A site that mixes exposed hydrophobic side chains with acids and backbone polar groups poses an awkward problem: a binder has to cover the greasy parts without burying polar groups that then lack a partner. Here the site belonged to TusB from Vibrio, and the binder was a nanobody.

Target sequence: MLHIVQTAQALSEVSDAYQEGDQVLLVEDSVYVSHAQHPMFTILKPMDVSVLKEDALARGIFNRVSPSLCVVDFAGFVELTATHPTSLTWN

Starting nanobody: EVQLVESGGGLVQAGGSLRLSCAASGFTSSMYMMYWYRQAPGKEREWVAAIYSSTLTAYADSVKGRFTISRDNSKNTVYLQMNSLKPEDTAVYYCNVLLLPSSRLAQHYWGQGTQVTVSS

The two are predicted to dock like this:
Amino acid sequence: MLHIVQTAQALSEVSDAYQEGDQVLLVEDSVYVSHAQHPMFTILKPMDVSVLKEDALARGIFNRVSPSLCVVDFAGFVELTATHPTSLTWN
Amino acid sequence: EVQLVESGGGLVQAGGSLRLSCAASGFTSSMYMMYWYRQAPGKEREWVAAIYSSTLTAYADSVKGRFTISRDNSKNTVYLQMNSLKPEDTAVYYCNVLLLPSSRLAQHYWGQGTQVTVSS
């Protein structure tokens, strides 16, 4: 299952729904959580999390994305959404 | 009900240009992605261009530099400008929208397609 997460406040629900083999993609304002000093950063650790590069760049935080997270550019986001017949959005 | 209506297809000589349009209606979400896919006879459907915002665009390698996707947010309309067309571009072109609804299943919606034929 692909989880497209738009806000930080959705992450507790995402964590509750997350299952082994799922993928999480942070988009929009949820990209702020990718900074290791963010209060919610540790919620990401048990999950397979990627960050949309373009949203992090637009918010001026790309250079602060934790190196422990994968980065996906917009072409990669297009591929993920094109290859998954269904996904869940969270905001 | 989500509706996608493609237009602008037709017959064109190699090296020519066409502009496809996709008018989208039936949703009010501010969060969505628009795609152009194509399907040539005997081949699987493939995405060729996608747009999320006026500046977030992506293209398949086979069309980079020749095709340009753009959108008019005020009209929920997406365009595909196709230049330097080749016979290999002959396909049915489909508009697709991925709605990103609040805390729900993200869904792809498909148009009926418009034929593009490029003669050599």

None of the structures or effects below was measured in a lab; all are model predictions. Numbering runs sequentially along each chain, without an antibody scheme. Every mutation was in the binder, and each mutant was built on and compared with the template, meaning the best design up to that point.

At the outset, CDR1, CDR2 and framework residue W47 lay against the target's helical stretch from F74 to T81, while CDR3 paired backbone to backbone with the target's strand at S87 and T89.

A50R, Y52S and T57L in CDR2, compared with the template, produced far looser predicted binding. A50 had rested against the target's V78, Y52 had touched its F74 and hydrogen-bonded to its E28, and T57 had only grazed F74. The mutant could not be placed with confidence, so its contacts were unknown. Arginine may have been too large for the space beside V78, but the three effects could not be separated.

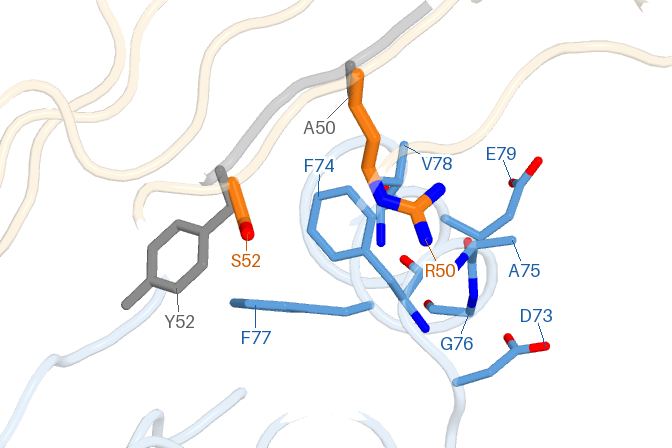
A50R and Y52S laid onto the earlier pose near target F74, V78 and E79, with old side chains gray, new ones orange and target residues blue. The close-ups each come from a single predicted structure, whose polar contacts are dashed; the text counts only contacts that most of the models share.

For Y52F with the CDR3 mutations L100Y and P101A, predicted binding was steady. F52 stayed against the target's F74 but lacked the hydroxyl needed to bond to E28. Y100 reached the target's I4 and F77 and made a backbone hydrogen bond to T89, while position 101 lost one. The E28 bond looked dispensable, unless other gains masked its loss.

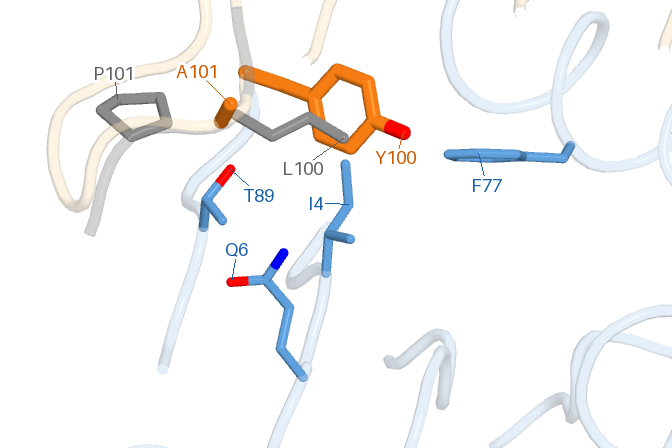
L100Y and P101A with target I4, Q6, F77 and T89.

Relative to the template, I51K made the modelled interaction neither stronger nor weaker. Both side chains only brushed the target's F74, suggesting that this CDR2 position was too peripheral for the added charge to matter.

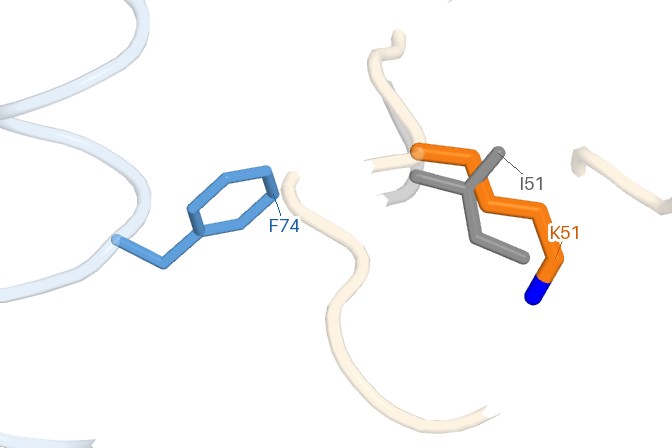
I51K with target F74.

S102E in CDR3 gave equivalent predicted binding. Serine had skimmed the target's T89 and N91, and the longer glutamate settled against N91. That contact at the very end of the target chain apparently added little.

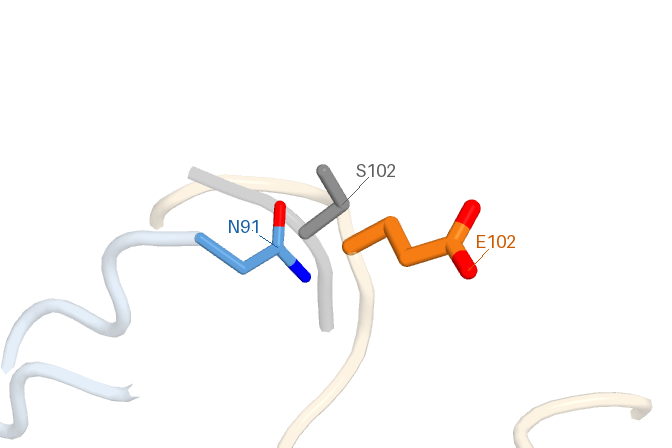
S102E with target N91.

With L100F and L105V, expected binding held level. F100 kept leucine's contact with the target's T89 and added I4, while V105 still touched T86. The binder's H108 gained contact with target P85, but its P101 lost a backbone hydrogen bond to T89, so gains and losses may have cancelled.

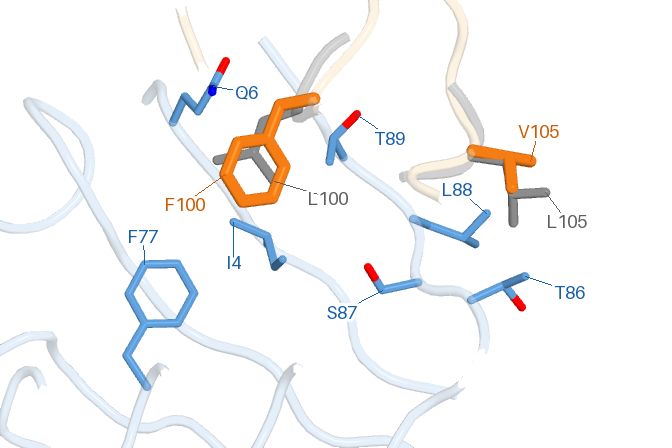
L100F and L105V with target I4, F77, T86 and T89.

A58F made the predicted interaction much weaker than the template's. This CDR2 alanine had fitted against the target's F74 and A75, and with phenylalanine there no reliable pose emerged. The likely reading was that a methyl group fitted against the helix where a ring could not.

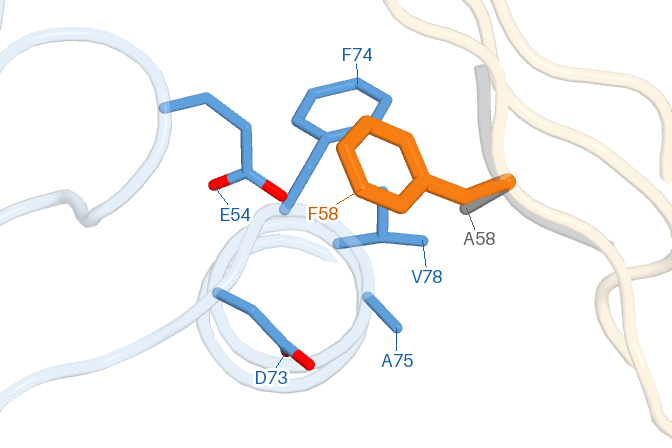
A58F laid onto the earlier pose beside target E54, F74, A75 and V78.

Y52L, L100Y and R104E together produced looser modelled binding. L52 kept the target's F74 but lost E28, and Y100 met its I4, V27 and F77. E104 preserved the backbone pairing with target T89, although a further hydrogen bond to that residue disappeared, as did the one from the binder's P101. A less secure hold on the strand might have explained the drop.

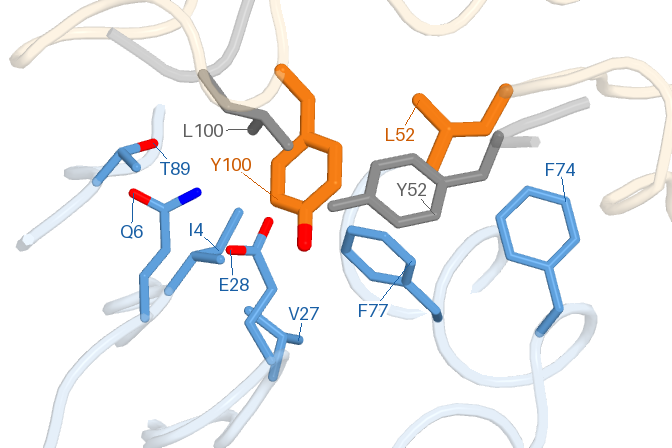
L100Y and Y52L with target I4, V27, E28, F74 and F77.

For Y52K, A58M and S102T, predicted binding was far lower. The pose was too uncertain to show what replaced the old contacts with the target's E28, F74 and A75. A larger residue at 58 echoed A58F, though the other two mutations could not be excluded.

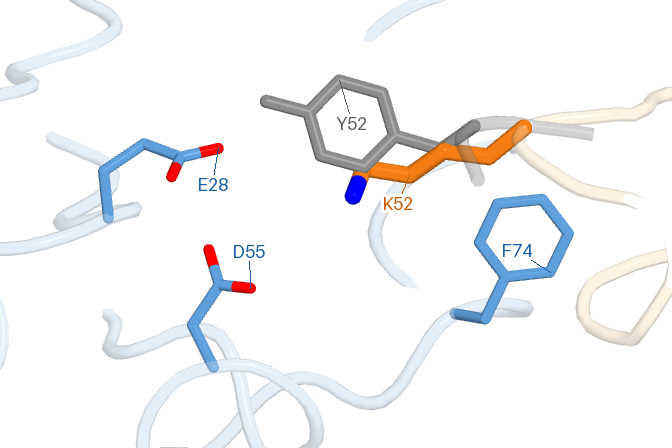
Y52K with target E28, D55 and F74.

Relative to the template, L56R with A106L made the predicted interaction stronger, and this mutant became the template. In CDR2, L56 had lain against the target's E54 and F74; arginine kept F74 and formed a salt bridge with D55. In CDR3, L106 retained alanine's backbone pairing with target S87 and added side-chain contact with S87 and T89.

Both changes made chemical sense, one meeting an acid with a positive charge and the other covering more of the strand, but neither was tried alone. The binder's Y32 also gained the target's I4 and F77, and its Y35 gained A82, while the hydrogen bonds from its Y52 and P101 were lost.

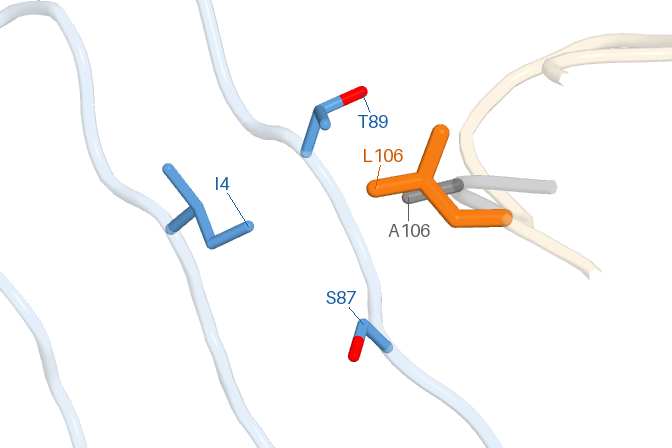
A106L with target I4, S87 and T89.

Y35G and L106I, compared with this template, gave much looser predicted binding. Y35 in CDR1 had touched the target's V78 and A82 and hydrogen-bonded to T81; glycine made no lasting contact. The binder's W47 also lost its bond to target E79. Since I106 kept leucine's contacts, removal of the tyrosine was the likelier cause.

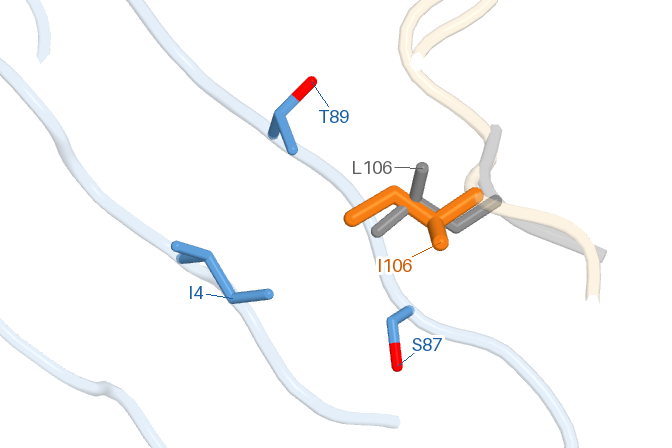
L106I with target I4, S87 and T89.

For Y52D, predicted binding was higher, and the mutation was carried forward. Aspartate touched the target's F74 just as tyrosine had, while the binder's Y32 lost contact with target I4. The contacts did not explain the gain, though evidently position 52 needed no aromatic ring in this template.

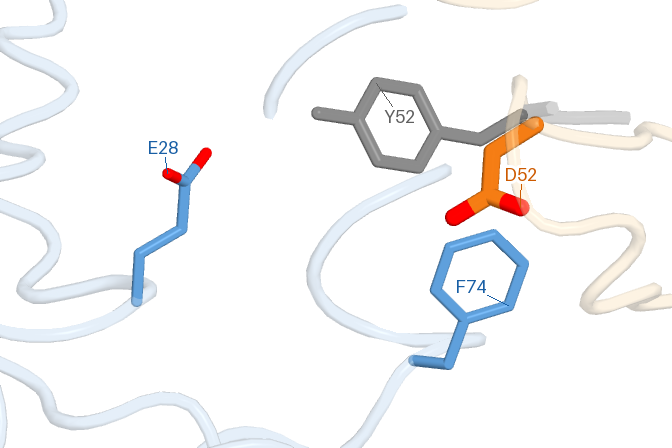
Y52D with target E28 and F74.

M33F, S53D and L100Y made the modelled interaction far weaker. F33 in CDR1 kept methionine's contacts with the target's F74, F77 and V78 and added T81. Position 53 stayed clear of the target, and Y100 reached T89, where leucine no longer made steady contact. The added contacts offered no explanation, although a rigid ring at 33 might have fitted less comfortably than flexible methionine.

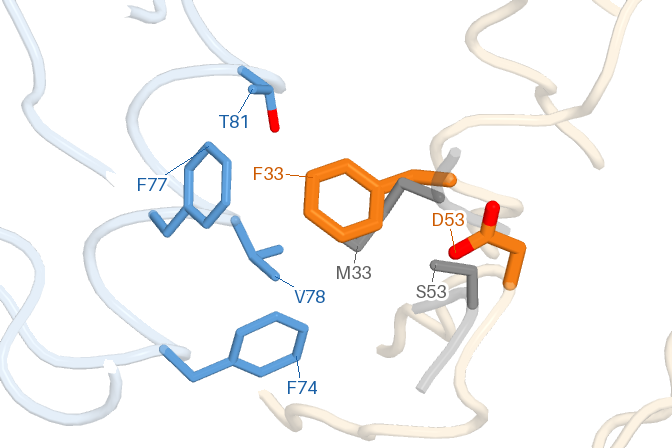
M33F and S53D with target F74, F77, V78 and T81.

L98H in CDR3 produced far looser predicted binding. Leucine had sat against the target's T81, which histidine hardly reached. The binder's Y35 also lost target A82, and its H108 lost a hydrogen bond to the T81 backbone. This suggested that the nonpolar leucine supported neighboring contacts in a way that a flat, polar ring could not.

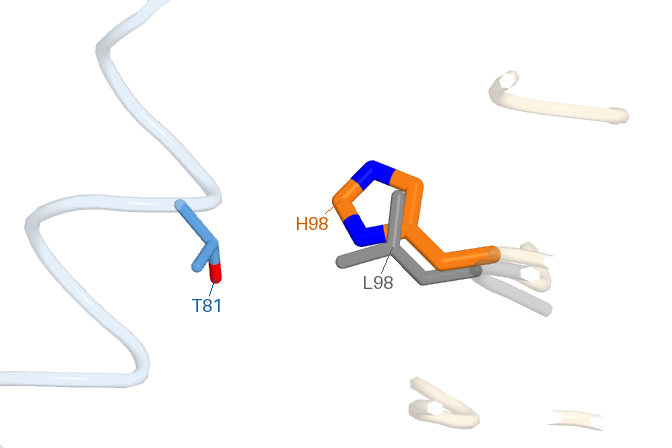
L98H with target T81.

With Y32L, R104N and L106R, expected binding fell sharply. L32 lost tyrosine's contact with the target's F77. R104 had hydrogen-bonded to target T89, touched W90 and formed a salt bridge with E13, whereas asparagine only grazed L88. R106 lost the backbone pairing with target S87. CDR3 seemed to have come away from the strand, though no single mutation could be blamed.

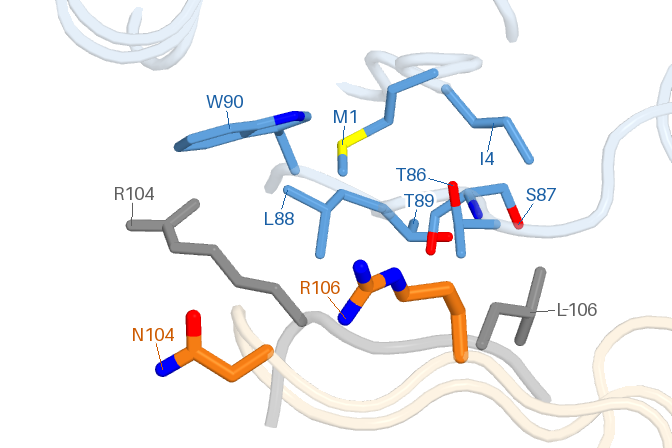
L106R and R104N with target S87, L88, T89 and W90.

Relative to the template, T57Y made the predicted interaction much weaker. Tyrosine made no more than threonine's glancing contact with the target's F74. The binder's Y32 lost target F77, while its S103 gained a backbone hydrogen bond to T89. The contacts hardly accounted for so large a drop, which may have been indirect.

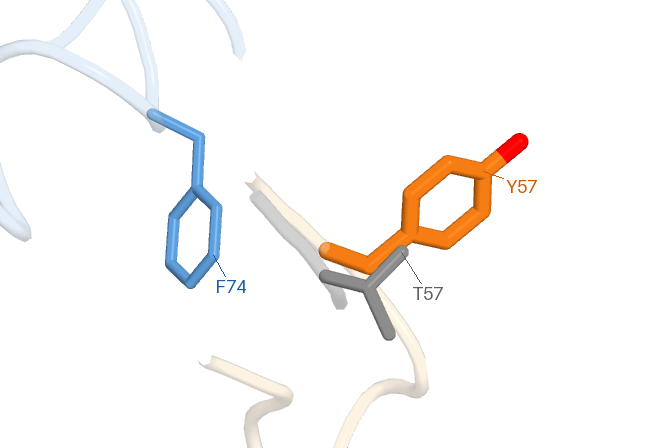
T57Y with target F74.

M33F, P101V and L106Q gave much looser modelled binding. F33 traded the target's V78 for T81, and V101 came only into light contact with T89. Q106 kept the pairing with target S87 but touched L88 instead of T89. New hydrogen bonds from the binder's S102 and S103 apparently did not offset losses that included its Y32 contact with target F77 and its R104 salt bridge with E13.

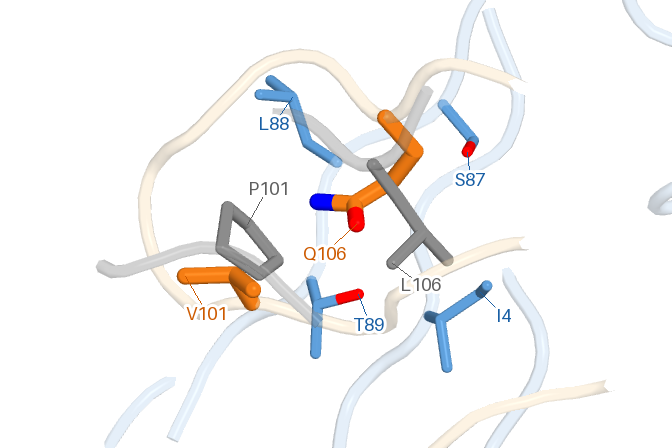
L106Q and P101V with target S87, L88 and T89.

For R56K, T57I and L106F, predicted binding was far lower. Lysine kept the target's F74 but lost the D55 salt bridge despite having the same charge, perhaps because it is shorter than arginine. I57 remained marginal, and F106 lost both the backbone pairing with target S87 and close contact with S87 and T89. Either loss could have mattered.

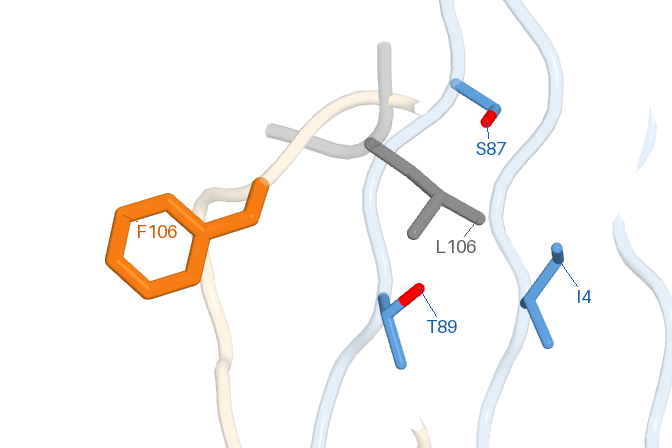
L106F with target I4, S87 and T89.

L100Y, S103P and Q107E, all in CDR3, made the predicted interaction stronger and gave a new template. Y100 touched and hydrogen-bonded to the target's T89, and E107 lay against T86, which glutamine had only brushed. P103 gave up serine's faint contact with T89 but may have stiffened the loop. The binder's Y32 gained target I4 and T89, while its R104 lost one hydrogen bond to T89. L100Y had appeared in neutral and poorer mutants too, so the credit belonged to the combination.

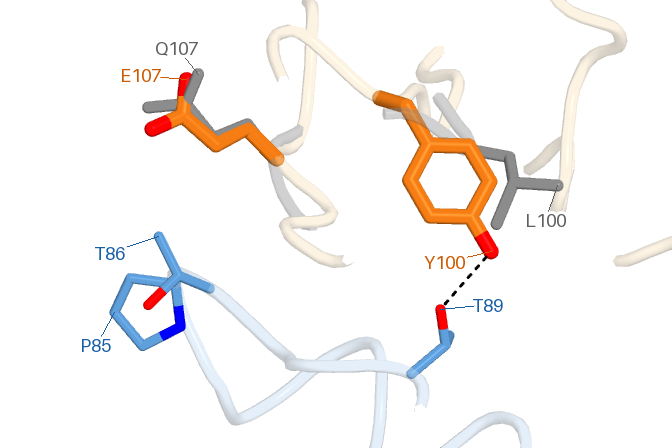
L100Y and Q107E with target P85, T86 and T89, the old binder laid onto the new pose.

L99A in CDR3, compared with the template, produced equivalent predicted binding and was not kept. Neither side chain made lasting contact with the target, which probably explained the indifference.

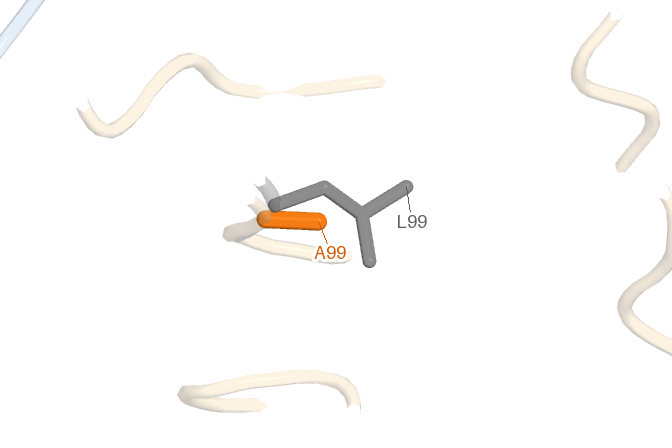
L99A, with no target residue close enough to be drawn.

The best design overall therefore carried Y52D, L56R, L100Y, S103P, A106L and Q107E. It had a confidently modelled interface and was predicted to bind far better than the starting nanobody.

Final nanobody: EVQLVESGGGLVQAGGSLRLSCAASGFTSSMYMMYWYRQAPGKEREWVAAIDSSTRTAYADSVKGRFTISRDNSKNTVYLQMNSLKPEDTAVYYCNVLLYPSPRLLEHYWGQGTQVTVSS

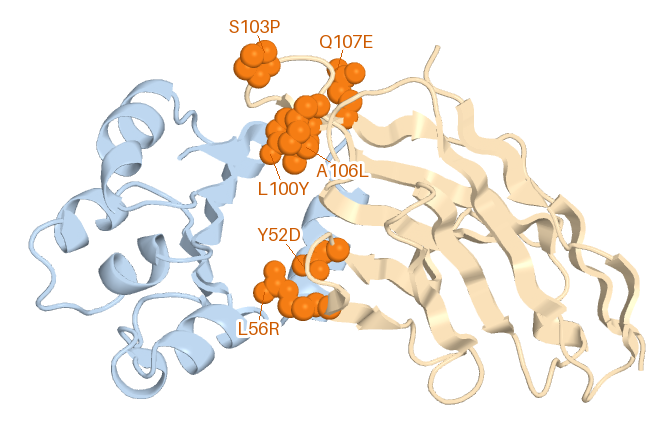
The final complex, with the target pale blue, the binder pale orange and side chains that differ from the start as orange spheres.

On the target's helix from F74 to A82, the predictions favored a close, mostly nonpolar fit. In the binder, that meant methionine at 33, small alanines at 50 and 58, leucine at 98, and aromatics at 32, 35 and 47, with Y35 and W47 also hydrogen-bonding to the target's T81 and E79. Nearby, they favored arginine at 56 facing the target's D55, and aspartate over tyrosine at 52.

Along the target's strand, they favored intact backbone pairing from binder R104 and L106 to T89 and S87, with leucine covering the strand and Y100, P103 and E107 taken as a set. Binder positions 51, 99 and 102 tolerated the substitutions tried.

The clearest things to avoid in the binder were aromatic bulk at 57 or 58 and histidine at 98. Arginine at 50, phenylalanine at 33, glycine at 35, lysine at 56 and replacements for R104 or L106 were also disfavored, though only in combinations. Overall, the models favored side chains that fitted the helix while leaving the strand pairing intact, and extra contacts alone were no guarantee of tighter predicted binding.